Client: What surface does the binder cover on this target, a pentapeptide repeat-containing protein?

Consultant: Mostly loops, where hydrophobic and aromatic side chains lie among charged ones. The binder, a 91-residue minibinder, meets them mainly with its strands. All structures and binding effects here are computed, not measured in a laboratory.

Client: These are the sequences.

Target: MNAEELYRHYATGERNFSGIDLSNVNLNIAGINQYDPTKNNLSGINLSGANLTRTKMICVNLSGANLRDAYLGRATLTGANLTNADLRNADFDCTDLEGVKLINANLRNAHLGAVILYGADLTNADLFGASLTTADARYLTLCNTIMPDGTVRTEFIDTE

Starting binder: MSQEEQDEVADKLMELGLDVYGIVYFPQPMPMLVIHLEKDGKEYKVRVEFLEKPVMRVFDKGDAKYLYFKTLEKFSIDEVVRVTKETVDSQ

Structure prediction before any mutation:
Amino acid sequence: MNAEELYRHYATGERNFSGIDLSNVNLNIAGINQYDPTKNNLSGINLSGANLTRTKMICVNLSGANLRDAYLGRATLTGANLTNADLRNADFDCTDLEGVKLINANLRNAHLGAVILYGADLTNADLFGASLTTADARYLTLCNTIMPDGTVRTEFIDTE
Amino acid sequence: MSQEEQDEVADKLMELGLDVYGIVYFPQPMPMLVIHLEKDGKEYKVRVEFLEKPVMRVFDKGDAKYLYFKTLEKFSIDEVVRVTKETVDSQ
């Protein structure tokens, strides 16, 4: 499936795209610097088990999405909105998450190997059981964040 | 950073033969500009951090390594565009 087909089906009210192959697809159809939320809106979409390998999702609205068991290796999610997303068991290895909103996201048992989390927001995110290694995590926001070992961090990480 | 300034950066880079496929300004938690671009099948990322003095970095996304790092005296669209073009061309 390509981006045009995906957004066309989504516009009709379809939400179930579980297991779909969107590898190497660019899902930013609004233009390189557009903020039109009606064009890059995939909120509430079911992409559980989807192949999102090397998918470009710059500034895409995935709020409330079901991404359980999704494969996101080497994807680009710069500025994407994953607020309230279900990311349990998702695979993010080598994924660019710069500036991403993961507010209230469920990341339990996710695989976050070699991720870029520079400027990301993990407020109220749940990372219990996740594997987390970062290539760059400066200016990461942690607030009421459940860490992989189950401890809660209520601290703003910055370099004041 | 205004939308008009973001448009100008992208337009000038594309006029120089760089395929910009994403440009995003983050006002918080630390103000920064991120540019995603491609040249000759290679992907690059540019980050400009608007600290007290701006810091510019250019990355090769294929190798995940810094290609350029410099603290600027002040933000300048033309300087960011020039350094980006020069850095990518040297690869």
């Amino acid at each position: 499936m390509n981006a045009e087909e995906l957004y066309r089906h989504y516009a009709t009210g379809e939400r179930n795209f579980s297991g779909i192959d969107l590898s190497n697809v660019n899902l930013n159809i609004a233009g390189i610097n557009q903020y039109d939320p009606t064009k890059n809106n995939l909120s509430g979409i079911n992409l559980s088990g989807a192949n999102l390998t090397r998918t470009k999702m710059i500034c895409v609205n995935l709020s409330g999405a079901n991404l359980r068991d999704a494969y996101l290796g080497r994807a680009t999610l710069t500025g994407a909105n994953l607020t309230n997303a279900d990311l349990r068991n998702a695979d993010f290895d080598c994924t660019d998450l710069e500036g991403v909103k993961l507010i209230n996201a469920n990341l339990r048992n996710a695989h976050l190997g070699a991720v870029i989390l520079y400027g990301a927001d993990l407020t109220n995110a749940d990372l219990f059981g996740a594997s987390l290694t970062t290539a760059d995590a400066r200016y990461l926001t942690l607030c009421n964040t459940i860490m992989p070992d189950g401890t809660v961090r209520t601290e703003f990480i910055d370099t004041e | 950073m205004s939308q008009e300034e973001q448009d100008e950066v992208a337009d000038k880079l594309m006029e120089l033969g760089l395929d910009v496929y994403g440009i995003v300004y983050f006002p918080q938690p630390m103000p920064m500009l991120v540019i995603h671009l491609e040249k000759d099948g290679k992907e690059y990322k540019v980050r400009v951090e608007f600290l007290e003095k701006p810091v510019m970095r250019v990355f090769d996304k294929g190798d995940a390594k810094y290609l350029y790092f410099k603290t600027l005296e002040k933000f300048s669209i033309d300087e960011v565009v020039r350094v980006t073009k020069e850095t990518v061309d040297s690869q």

The binder's Glu43, on strand 3, forms a salt bridge with target Lys56. Is the E43A mutant a stronger binder?

Consultant: No, it is predicted to bind about as well. Alanine makes no lasting contact, but binder Glu38 takes up a salt bridge with Lys56, which probably compensates. The starting design stays.

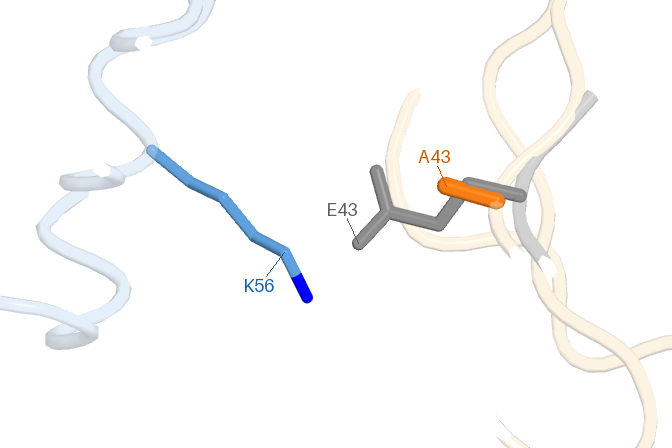
E43A beside target Lys56, with the old side chain gray, the new one orange and target residues blue. Each close-up shows one of several predicted models, with close polar atoms joined by dashes; the discussion ignores those that don't recur across predictions.

Client: What is the expected outcome of E43R, which reverses that same glutamate's charge?

Consultant: Probably unchanged binding, so it is not kept. Arginine lies against target Arg54 and Lys56, despite their like charges, and hydrogen-bonds to the Arg54 backbone. Binder Glu38 again pairs with Lys56, which may explain why both substitutions are tolerated.

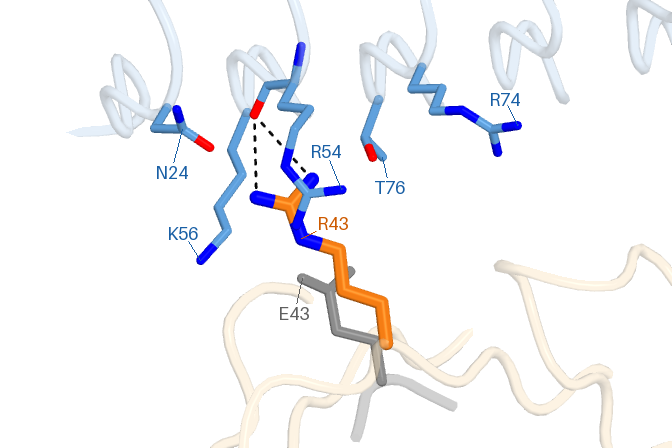
E43R with target Arg54, Lys56 and Arg74.

Client: Binder Tyr25, on strand 1, has no steady target contact, and loop residue Leu51 only grazes target Tyr139. Are Y25H and L51I together predicted to strengthen or weaken binding?

Consultant: Predicted to weaken it, so both are dropped. Neither new residue holds a contact with the target. The contacts don't explain the loss, and neither substitution can be singled out.

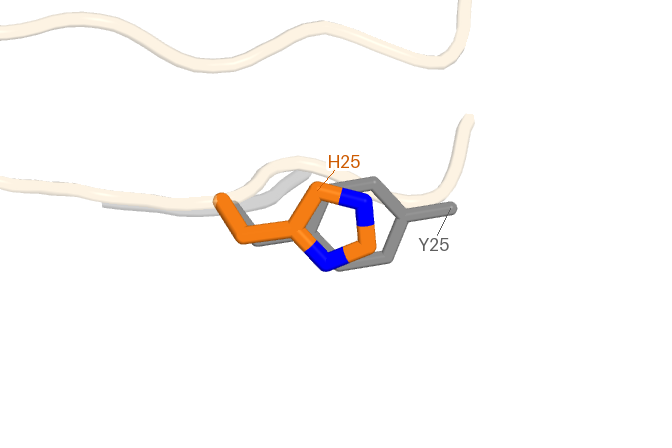
Y25H, with no target residue close enough to be drawn.

Client: Binder Arg57, on strand 4, sits near the like-charged target Arg138. What happens to affinity with R57V?

Consultant: Predicted affinity falls, and Arg57 stays. Valine removes the like-charge pairing but makes no contact itself. Elsewhere, binder Val34 loses target Glu98, while other contacts form, including binder Val24 with target Tyr35. These shifts offer no clear cause, but removing an apparent repulsion need not help.

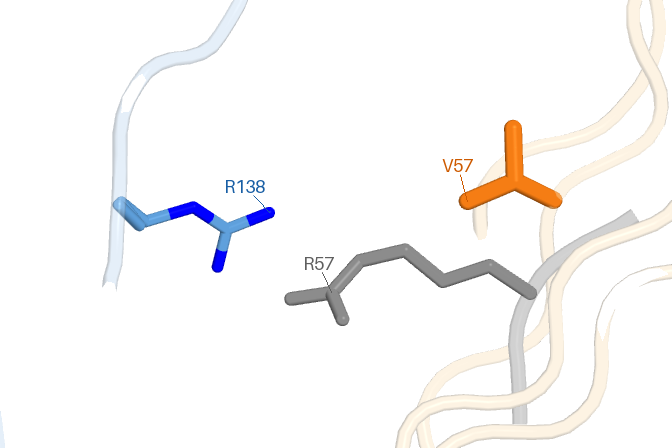
R57V near target Arg138.

Client: Binder Tyr21, on strand 1, rests against target Lys56 and Ile58. What is your best estimate for Y21W?

Consultant: It preserves binding, by this estimate, and is not adopted. Tryptophan keeps both contacts and reaches target Thr76, while binder Lys61 gains a salt bridge with target Asp96. Either aromatic ring seems to cover this patch adequately.

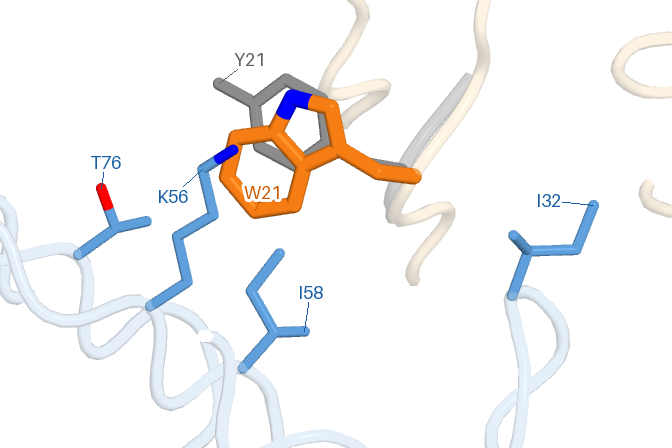
Y21W with target Ile32, Lys56, Ile58 and Thr76.

Client: Binder Pro29, in a loop, lies against target Gly119 and Phe156. Is it true that P29I, combined with Y25F at the non-contacting Tyr25, would leave binding unaffected?

Consultant: No, predicted binding would drop, so neither is kept. Ile29 loses the proline's contacts, and Phe25 just brushes target Gln34 and Tyr35. Proline's rigid ring may hold the loop against the target, though the change at position 25 could also be responsible.

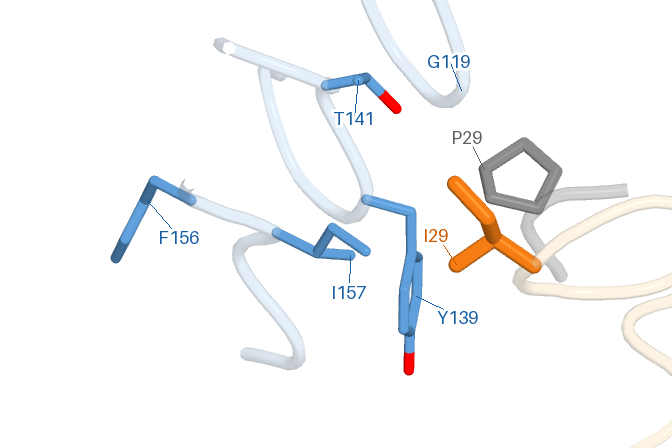
P29I with target Gly119, Tyr139 and Phe156.

Client: Binder Ile23, on strand 1, makes a backbone-to-backbone hydrogen bond with target Ile32 and touches Asn33. Is the I23T mutant a stronger binder?

Consultant: No, it is modelled to bind about as well, and Ile23 stays. Threonine only skims Ile32, and binder Val34 loses contact with target Thr78 and Glu98. The contacts don't explain why this costs so little.

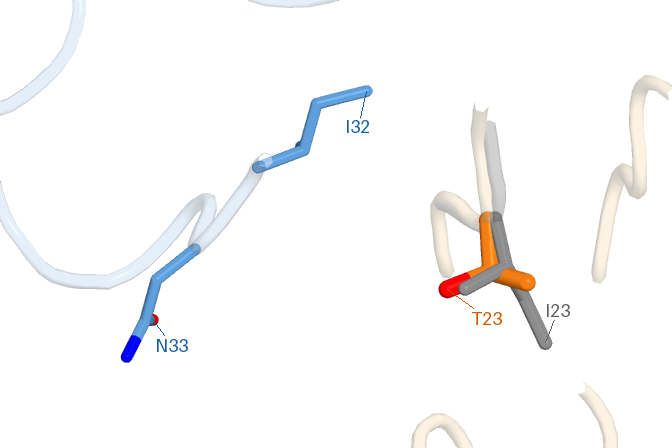
I23T beside target Ile32 and Asn33.

Client: Binder Gly62 is in a loop, with no steady target contact. What is the expected outcome of G62N?

Consultant: Probably unchanged binding, so it is set aside. Asparagine makes only glancing contact with target Arg74, and binder Val34 loses Glu98. The position is likely too peripheral for a small polar side chain to add much.

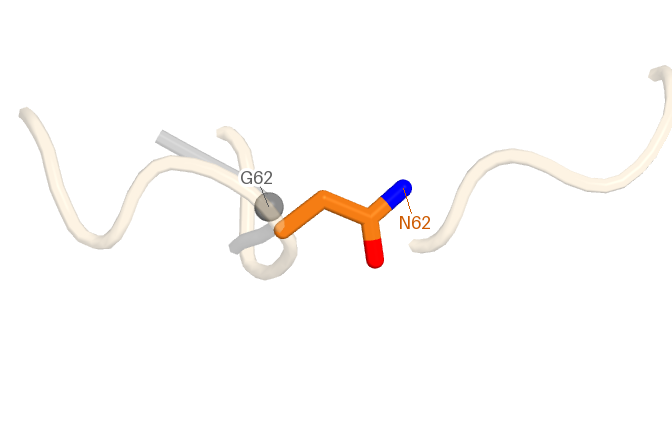
G62N, with no target residue near enough to be shown.

Client: Binder Asp7, on helix 1, hydrogen-bonds to target Asn33, and loop residue Tyr66 grazes target Asp136. Are D7N and Y66P together predicted to strengthen or weaken binding?

Consultant: Predicted to strengthen it. This mutant becomes the best design so far, and both substitutions carry forward. Neither new residue keeps a target contact, and binder Pro29 loses target Gly119. However, binder Ala64 now meets target Ala135, and binder Lys61 hydrogen-bonds to the backbone of target Arg74. Proline may reshape that loop favorably, but its effect cannot be separated from that of D7N.

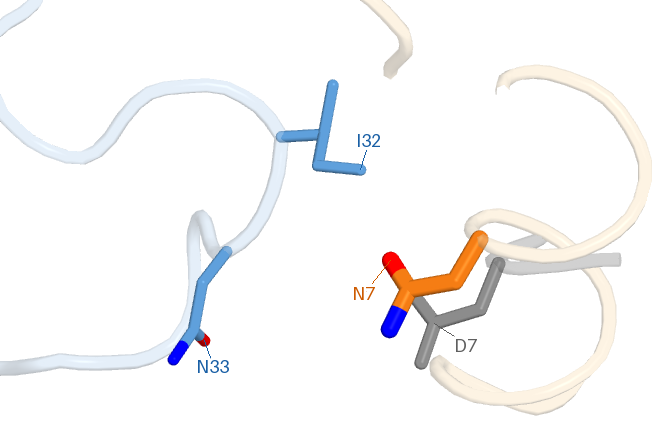
D7N beside target Ile32 and Asn33.

Client: In that design, binder Phe26, on strand 1, covers target Thr78, Gly79 and Gly99, and Pro29 touches target Phe156. What happens to affinity with F26H and P29D?

Consultant: Predicted affinity falls sharply, and both are discarded. Histidine retains only Gly99, aspartate still meets Phe156, and binder Lys61 loses its bond to Arg74. Glycines leave backbone exposed for a flat, hydrophobic ring to cover, which histidine probably does less well. A charge beside Phe156 may also be costly, so either substitution or both could be responsible.

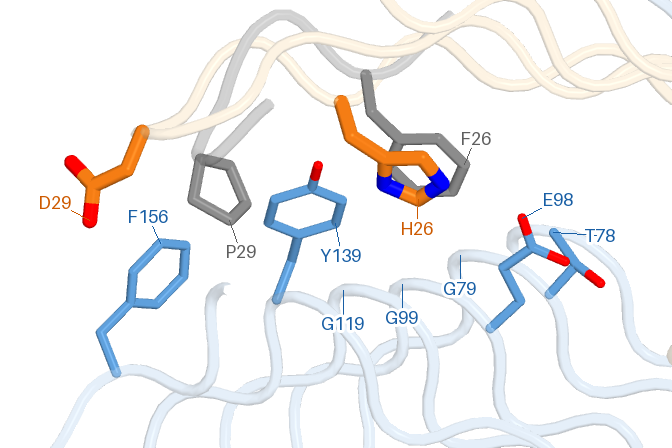
F26H and P29D with target Thr78, Gly79, Gly99 and Phe156.

Client: Binder Arg82, on helix 2, has no steady target contact. Do you estimate that R82K strengthens, weakens or preserves binding?

Consultant: Preserves it, by this estimate, and Arg82 stays. Lysine makes no contact either, and keeping the same charge away from the interface presumably changes little.

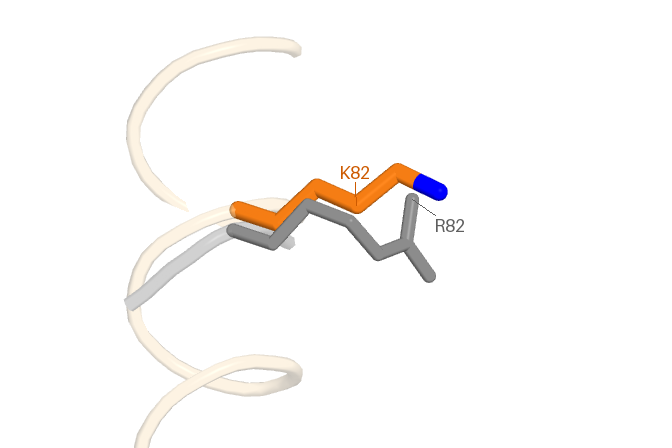
R82K, with no target residue close enough to be drawn.

Client: Binder Val24, on strand 1, touches target Cys59. Is it true that V24L would leave binding unaffected?

Consultant: No, computed binding would drop, so valine stays. Leucine reaches target Ile58 and Thr78 as well as Cys59, but binder Val34 loses Thr78. The longer side chain may crowd its neighbor, and valine also tends to suit a strand better.

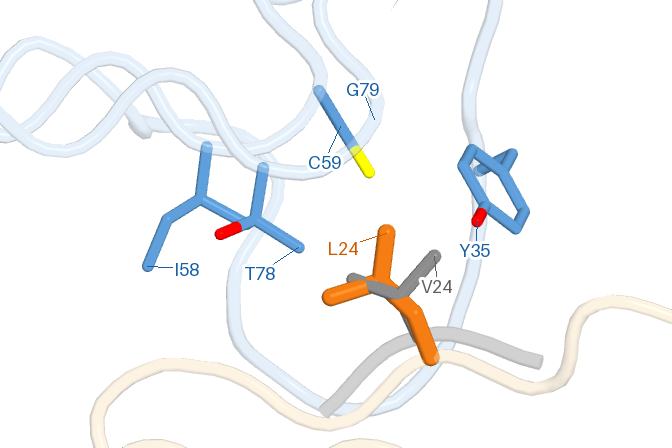
V24L with target Ile58, Cys59 and Thr78.

Client: Val34 itself, on the binder's strand 2, sits against target Thr78 and Glu98. Is the V34Y mutant a stronger binder?

Consultant: No, it is predicted to be weaker and is not kept. Tyrosine touches the same residues, but binder Arg47 loses its salt bridge with Glu98. The bulky ring probably disturbs that pairing, and new contacts elsewhere, such as binder Met32 with target Tyr139, apparently don't compensate.

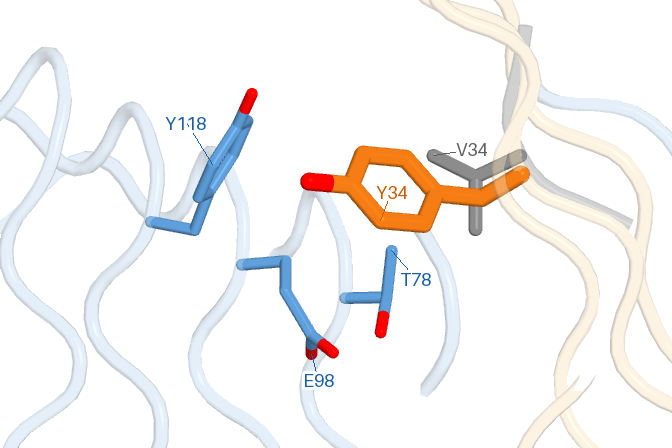
V34Y with target Thr78, Glu98 and Tyr118.

Client: Binder Met32, also on strand 2, contacts target Glu98 and Tyr118. What is the expected outcome of M32W?

Consultant: Probably improved binding. This becomes the best design so far, and Trp32 carries forward. Tryptophan keeps both contacts, extends over target Gly99 and Gly119, and hydrogen-bonds to Glu98. Its broad ring likely suits the flat surface by the glycines, while its ring NH can donate a hydrogen bond that methionine cannot.

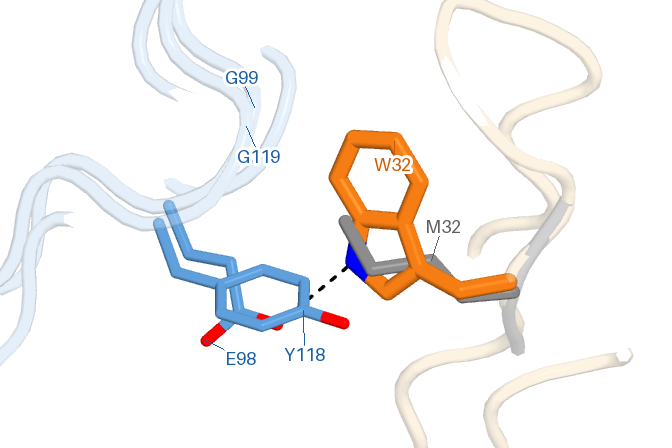
M32W with target Glu98, Gly99, Tyr118 and Gly119.

Client: In a binder loop, Lys61 hydrogen-bonds to target Thr76 and the Arg74 backbone, and Ala64 touches target Ala135. Are K61L and A64V together predicted to strengthen or weaken binding?

Consultant: Neither; predicted binding stays about the same, and they are not adopted. Leucine gives up the hydrogen bonds and only brushes target Thr76 and Asp96. Valine keeps Ala135 and adds target Ile116, and binder Tyr21 gains a backbone hydrogen bond to target Asn28. The gains may offset the losses.

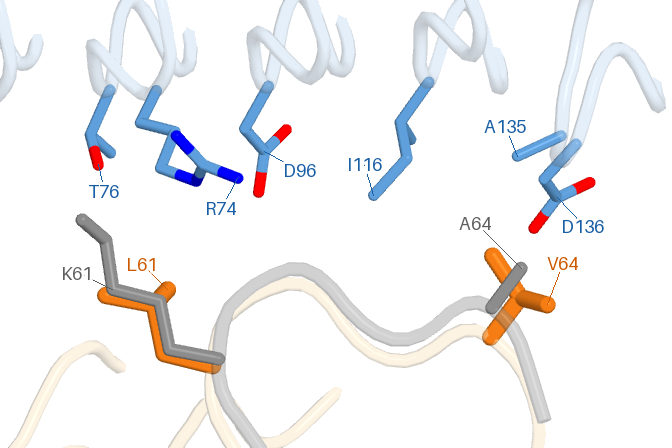
K61L and A64V with target Arg74, Thr76, Asp96, Ile116 and Ala135.

Client: Which design is best overall?

Consultant: The one carrying D7N, Y66P and M32W. It is predicted to bind far better than the starting design, with a confidently modelled interface.

Final binder: MSQEEQNEVADKLMELGLDVYGIVYFPQPMPWLVIHLEKDGKEYKVRVEFLEKPVMRVFDKGDAKPLYFKTLEKFSIDEVVRVTKETVDSQ

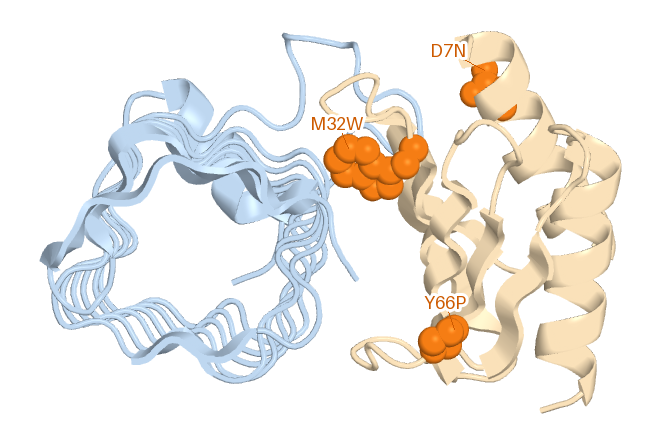
The whole final complex, with the target pale blue, the binder pale orange and side chains that differ from the start as orange spheres.

Client: So what does this target want from a binder?

Consultant: The predictions favor aromatic rings over its glycine-rich patch: tryptophan at binder position 32, bonded to target Glu98, and probably phenylalanine at 26. They favor compact valines at binder positions 24 and 34, and accept tyrosine or tryptophan at 21, against target Lys56 and Ile58.

The best model also pairs binder Lys45 and Arg47 with the target's acidic Asp96, Glu98 and Asp136, and hydrogen-bonds binder His36 to target Thr78 and binder Glu49 to target Tyr118, though no mutant tests those binder positions. Binder Asn7 and Pro66 are favored as a pair, while positions 23, 43, 62 and 82 tolerate the substitutions tried.

The predictions argue against extra bulk at binder positions 24 and 34, valine in place of Arg57, and above all polar replacements for Phe26 and Pro29 together. They also suggest leaving Tyr25 and Pro29 alone, although the evidence there comes only from paired substitutions.